Shaping a nanobody against a helical face of Csm2

A methionine, flanked along its helix by a proline, a histidine, small alanines and a tyrosine, marked the middle of this site. The target was the CRISPR system Cms protein Csm2 from Desulfobacterales, and the binder was a nanobody. All structures and binding outcomes here were computed, not measured.

Target sequence: MNFWKDKEKGHVNAELFSKEAERMAEKLGNEGKNFKGKIDKNKSSQIRKFYDELVRLADEVRHAPERWPLIEPRVHMLVAKAAYASGRGLVSDGFRGFIQDGATSVSNPEELQIWKDYFESIIGFFKMKYPKD

Starting nanobody: EVQLVESGGGLVQAGGSLGLSCSASGLEFSMSLMGWYRQAPGKQREFVARIILEIITNYADTVKGRFTISRDNAKNTVYLQMNSLKPEDTAVYYCSSLDFDNETYWGQGTLVTVSS

Structure prediction before any mutation:
Amino acid sequence: MNFWKDKEKGHVNAELFSKEAERMAEKLGNEGKNFKGKIDKNKSSQIRKFYDELVRLADEVRHAPERWPLIEPRVHMLVAKAAYASGRGLVSDGFRGFIQDGATSVSNPEELQIWKDYFESIIGFFKMKYPKD
Amino acid sequence: EVQLVESGGGLVQAGGSLGLSCSASGLEFSMSLMGWYRQAPGKQREFVARIILEIITNYADTVKGRFTISRDNAKNTVYLQMNSLKPEDTAVYYCSSLDFDNETYWGQGTLVTVSS
Repeated sequence: MNFWKDKEKGHVNAELFSKEAERMAEKLGNEGKNFKGKIDKNKSSQIRKFYDELVRLADEVRHAPERWPLIEPRVHMLVAKAAYASGRGLVSDGFRGFIQDGATSVSNPEELQIWKDYFESIIGFFKMKYPKD
Repeated sequence: EVQLVESGGGLVQAGGSLGLSCSASGLEFSMSLMGWYRQAPGKQREFVARIILEIITNYADTVKGRFTISRDNAKNTVYLQMNSLKPEDTAVYYCSSLDFDNETYWGQGTLVTVSS
């Protein structure tokens, strides 16, 4: 997962919030559809559980950045939760991979905020395409 | 009740190796994030290594390449193989677990002393 256009200058990869988020939302929709085109995996309620936890973690570290060593293991725990949800058929392998890539790529509080905003953008595009799932 | 019990600590010469183990009970071991932390005298507890699921590992920079974390879910046990030990590795080593409810559990610790 590529958070930076220029990491040394603090320039965020803005394509995460547009082109990449739209591409990921389309992928999750395609993987989540059944034969009738209805979302069966990757329902908004399942994806939002992961997003809501990511928001809580991002908020906690924003208020207390020195706590990052205590927050990081909870970010990594999302990998196990996504694998469990995938094994039960609730989310697609593409979603499991998205969580794994994000959680293992984030190394500091600022990158956690970028990942949260990227995930929020994905949900926005997904909800636009599948408003009643 | 969750219990984490470390073993394998002891005295070892610099450049030597030592293997730690941590037996876990009272938790869903295969779904728990397992880890090792250490605390040297007069210092704060610091992260050493963690293992997510079976093979996804993360290490502190100070131990990368020398230490290896692994787990055996059938035995509810997590391991820390420590190679190329340095006097700076002298510490009490603590096993940790993080469950799906974000509850953290700690073992009592095992002392590792690395002599020069």

Numbering ran sequentially along each chain, without an antibody scheme, making that methionine the target's Met77. Every round changed only the binder, building on the best design so far and being compared with it.

Introduced into the starting binder, p.Met31Phe gave a predicted affinity that was about the same. This CDR1 position lay against target Tyr84 with either side chain, so an aromatic ring offered no evident advantage over flexible methionine. The starting design stayed.

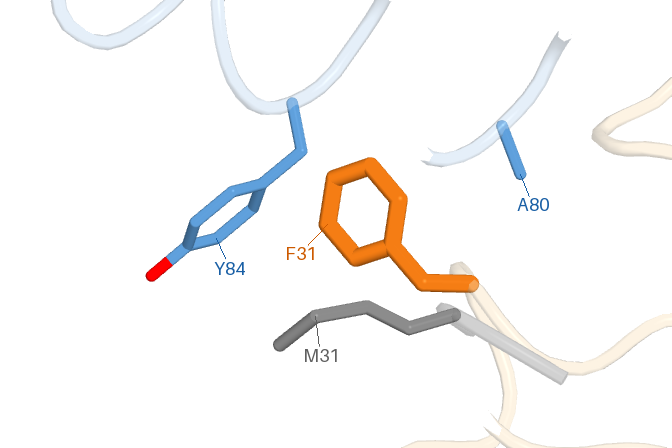
The p.Met31Phe change, with the old side chain gray, the new one orange, and target Ala80 and Tyr84 blue. Throughout, dashed lines are the polar contacts of just the one model drawn; the description keeps to bonds found in a majority of the models.

In CDR3, p.Leu98Thr + p.Phe100Tyr + p.Asn102Asp was expected to weaken the complex greatly. Leu98 had touched target Pro73, Arg74 and Met77, Phe100 had covered target Met77, Ala80, Lys81 and Tyr84, and Asn102 had hydrogen-bonded to target Glu53. The variant could not be placed reliably. Added polarity and a negative charge near Glu53 were plausible causes.

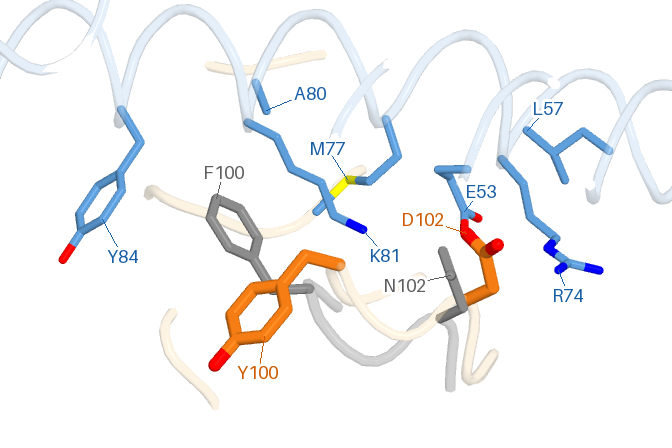
The p.Phe100Tyr + p.Asn102Asp changes, overlaid on the earlier pose, near target Glu53, Met77 and Tyr84.

In this model, p.Ile52Thr + p.Ile56Ser appeared to leave the binder far worse at binding. In CDR2, Ile52 had rested on target His76 and Val79, and Ile56 on target Gln100. No dependable arrangement emerged, perhaps because smaller, hydroxyl-bearing side chains supplied too little nonpolar surface.

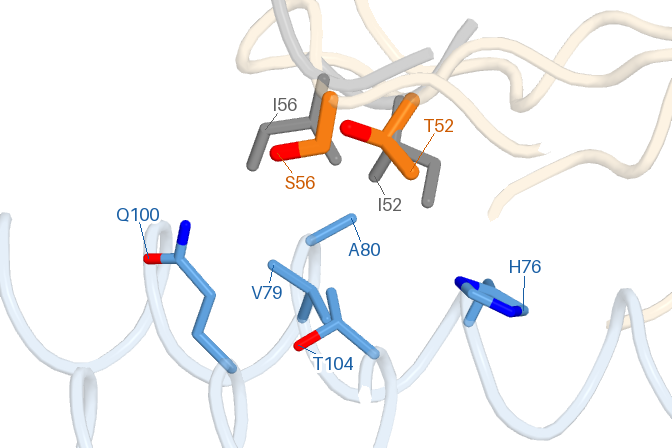
The p.Ile52Thr + p.Ile56Ser changes beside target His76, Val79 and Gln100.

In silico, p.Leu33Pro lowered affinity sharply. Leu33 in CDR1 had reached target Pro73, His76 and Met77, whereas the variant's placement was uncertain. Proline restricts the backbone and lacks an amide hydrogen, so it may have distorted the loop's base.

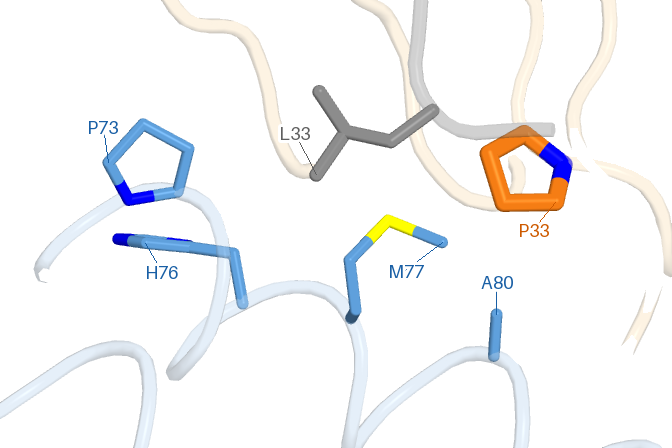
The p.Leu33Pro change facing target Pro73, His76 and Met77.

The pairing p.Met31Phe + p.Asn102Tyr amounted to a predicted upgrade to binding and was carried forward. Phe31 stayed on target Tyr84. Tyr102 kept the hydrogen bond to target Glu53 and the contact with target Arg74, adding packing against Glu53 and Met77, although binder Leu33 lost Met77. Since Phe31 alone had been neutral, the likelier contributor was tyrosine, which combines a broad ring with a hydrogen-bonding tip.

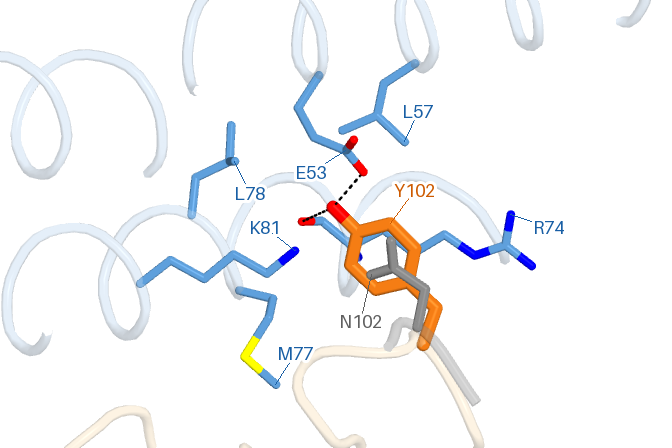
The p.Asn102Tyr change among target Glu53, Arg74 and Met77.

Next came p.Leu98Tyr, which greatly weakened modelled binding. Leucine had sat against target Pro73 and Met77, and the variant found no trustworthy fit. A rigid phenol ring was possibly too bulky here.

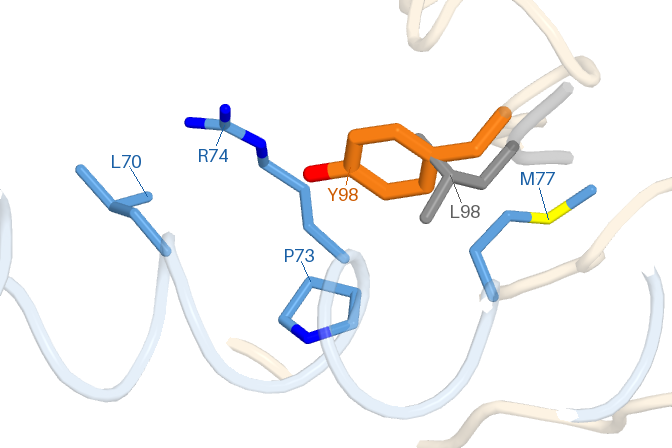
The p.Leu98Tyr change near target Pro73, Arg74 and Met77.

Introduced together, p.Phe31Ile + p.Arg50Val + p.Asn58Tyr gave a severely compromised predicted affinity. Phe31 had met target Tyr84. In CDR2, Arg50 had formed a salt bridge with target Glu72 while lying on Pro73 and His76, and binder Asn58 had also touched that histidine. The new contacts could not be established. Valine could not replace the charge pairing, but that loss was never tested alone.

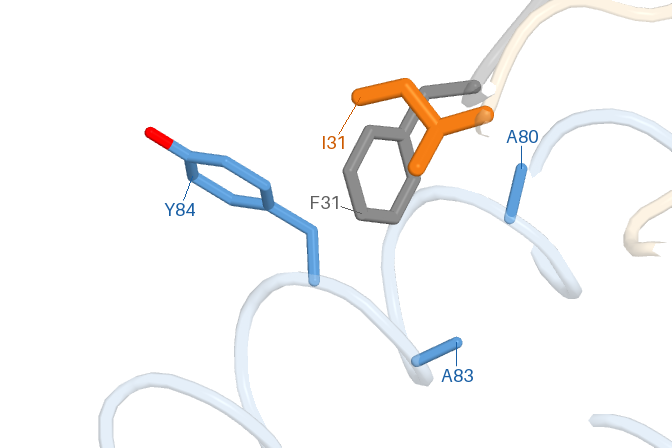
The p.Phe31Ile change, overlaid on the earlier pose, beside target Ala80, Ala83 and Tyr84.

The combination p.Leu53Ile + p.Ile56Ala + p.Leu98Ile was expected to weaken the complex substantially. Position 53 in CDR2 kept target Ala80 but lost Ala83, position 56 let go of target Gln100, and position 98 kept target Met77 but lost Pro73. Binder Leu33 regained Met77, which apparently did not offset the thinner packing.

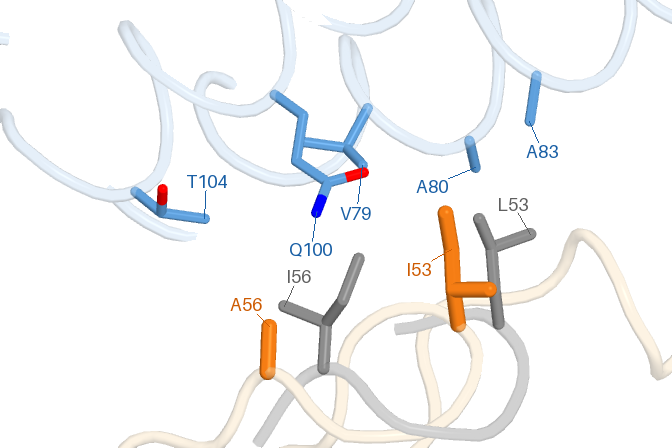
The p.Leu53Ile + p.Ile56Ala changes near target Ala80, Ala83 and Gln100.

In the model, p.Leu53Ile alone appeared to leave the binder worse at binding. Both isomers touched target Ala80 and Ala83, and binder Leu33 again picked up target Met77, so the contacts did not explain the decline.

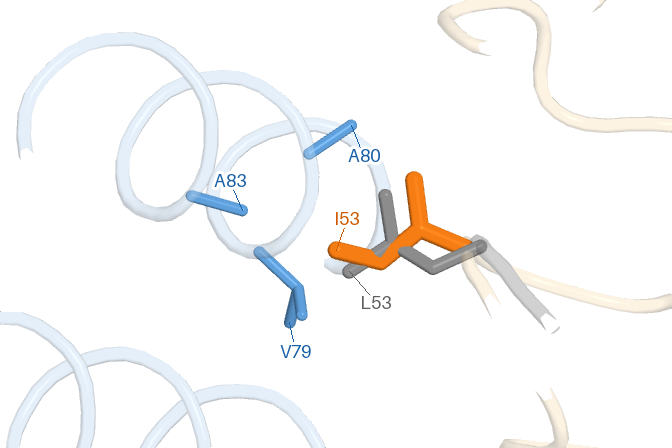
The p.Leu53Ile change opposite target Val79, Ala80 and Ala83.

In silico, p.Leu98Met raised affinity, and it joined the best design so far. Leucine had contacted target Pro73 and Met77, while methionine contacted Pro73 and Arg74. Its flexible, unbranched chain may have followed this surface better than branched residues or a rigid ring could.

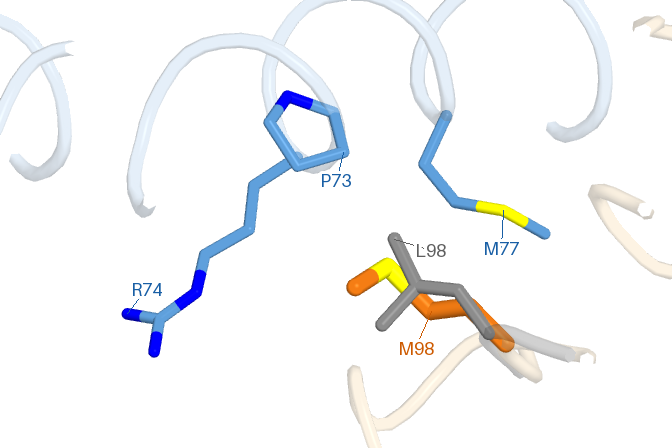
The p.Leu98Met change alongside target Pro73, Arg74 and Met77.

The change p.Leu33Ile could be read as an upgrade to predicted binding, and it was kept. By then Leu33 touched only target Pro73, and isoleucine exchanged that for His76 and Met77. Branching nearer the backbone probably directed the same hydrophobic bulk toward the site's middle.

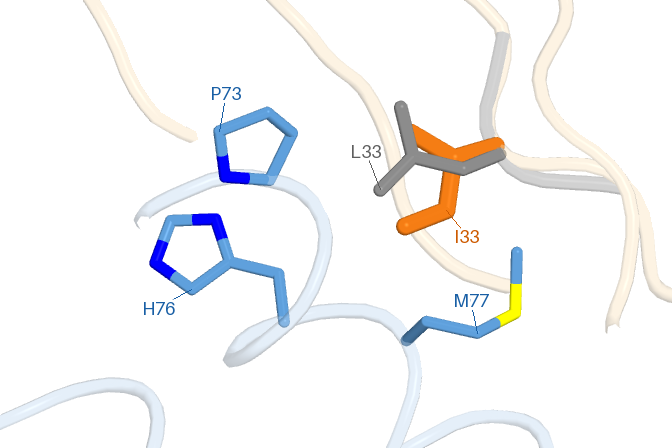
The p.Leu33Ile change beside target Pro73, His76 and Met77.

Then came p.Ile56Val + p.Asn58Lys + p.Glu103Asn, which strengthened computed binding and was retained. Val56 preserved the contact with target Gln100. Lys58 stayed on target His76 and added a salt bridge to Glu72, while binder Ile52 gained target Ala80. Position 103 in CDR3 had no lasting contact before or after. The new charge pair was an attractive explanation, though no variant isolated it.

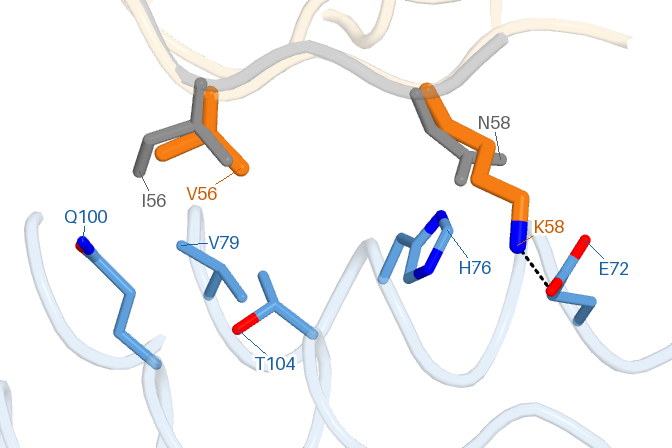
The p.Ile56Val + p.Asn58Lys changes near target Glu72, His76 and Gln100.

Introduced into the binder, p.Phe100Leu gave a reduced predicted affinity. Leucine retained target Ala80, Lys81 and Tyr84, including the backbone hydrogen bond to Lys81, but lost Met77. Although binder Tyr102 gained target Lys81, the smaller side chain seemed to cover the helix less fully than the ring had.

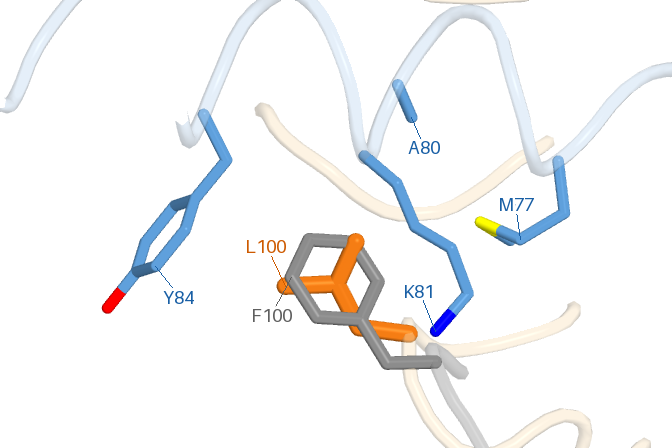
The p.Phe100Leu change facing target Met77, Ala80, Lys81 and Tyr84.

Together, p.Phe31Gly + p.Met98Leu was expected to weaken the complex greatly. Phe31 had by now lain against target Ala83 and Tyr84, whereas glycine merely grazed Met77. Position 98 kept target Pro73 and Met77 but gave up Arg74. Removing a side chain and undoing an earlier gain probably both mattered.

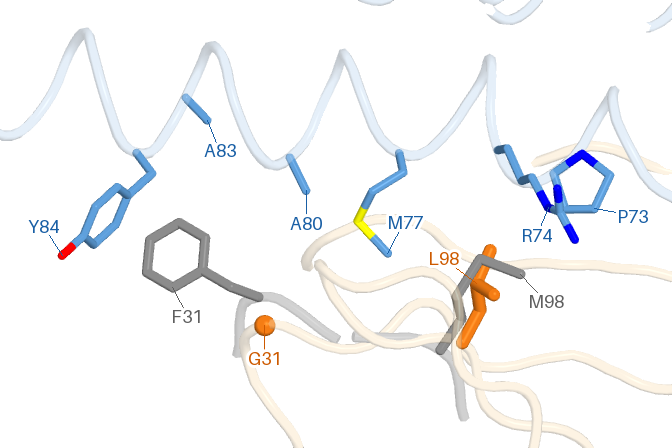
The p.Phe31Gly + p.Met98Leu changes with target Pro73, Arg74, Met77, Ala83 and Tyr84.

In this model, p.Tyr102Asn appeared to leave the binder much worse at binding. Asparagine held only target Arg74, losing the hydrogen bond to Glu53 and the packing against Glu53 and Met77. This single reversal supported crediting tyrosine for the earlier improvement.

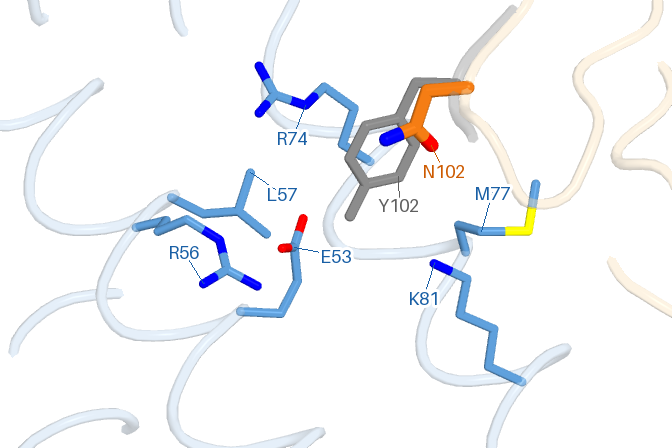
The p.Tyr102Asn change among target Glu53, Arg74 and Met77.

In silico, p.Ile33Val + p.Phe100Met lowered affinity steeply. Val33 kept target Met77 but no longer reached His76. Binder Met100 lost target Ala80 while preserving the position's other contacts. Both replacements were hydrophobic, suggesting that size and shape mattered too, although their separate costs were unknown.

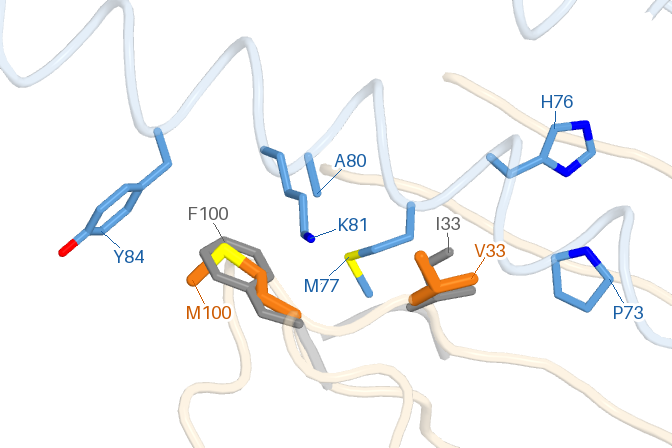
The p.Ile33Val + p.Phe100Met changes beside target His76, Met77 and Ala80.

The set p.Phe31Pro + p.Asp99Tyr + p.Phe100Leu amounted to a large predicted downgrade to binding. Pro31 left target Ala83 and Tyr84 and only brushed Met77 and Ala80. Position 99 in CDR3 skimmed target Met77 either way. Binder Leu100 kept the phenylalanine's contacts, while binder Leu53 lost target Ala80. Lost CDR1 packing may have compounded the cost already seen with Leu100.

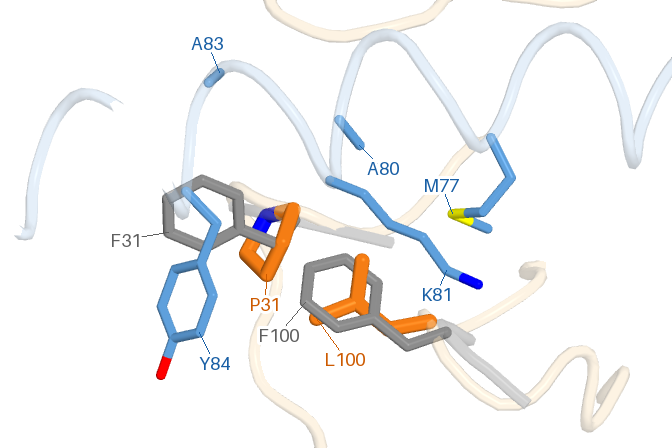
The p.Phe31Pro + p.Phe100Leu changes near target Met77, Ala80, Ala83 and Tyr84.

The best design overall carried p.Met31Phe + p.Leu33Ile + p.Ile56Val + p.Asn58Lys + p.Leu98Met + p.Asn102Tyr + p.Glu103Asn. It was predicted to bind far better than the start, with a confidently modelled interface.

Final nanobody: EVQLVESGGGLVQAGGSLGLSCSASGLEFSFSIMGWYRQAPGKQREFVARIILEIVTKYADTVKGRFTISRDNAKNTVYLQMNSLKPEDTAVYYCSSMDFDYNTYWGQGTLVTVSS

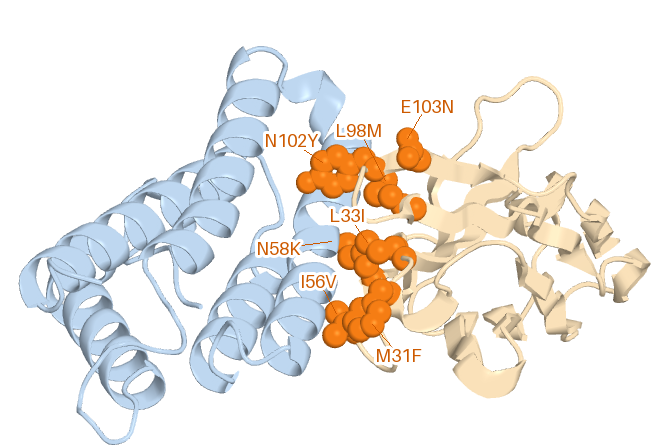
The whole final complex, with the target pale blue, the binder pale orange, and side chains differing from the start as orange spheres.

The predictions favored closely fitted hydrophobic side chains along the target helix. These were binder Ile33 on target His76 and Met77, flexible Met98 on target Pro73, Arg74 and Met77, and aromatic Phe100 stretching from target Met77 to Tyr84. Binder Ile52 and Leu53 covered target Val79 and Ala80, Val56 met target Gln100, and a large nonpolar residue at position 31 lay on target Tyr84.

At the acidic edges, they favored binder Tyr102 hydrogen-bonding to target Glu53, and a design with positive Arg50 and Lys58 paired to target Glu72. They disfavored proline at binder position 33, isoleucine at 53, tyrosine at 98, leucine at 100 and asparagine at 102, along with combinations that shrank the hydrophobic contacts, made them polar or removed Arg50.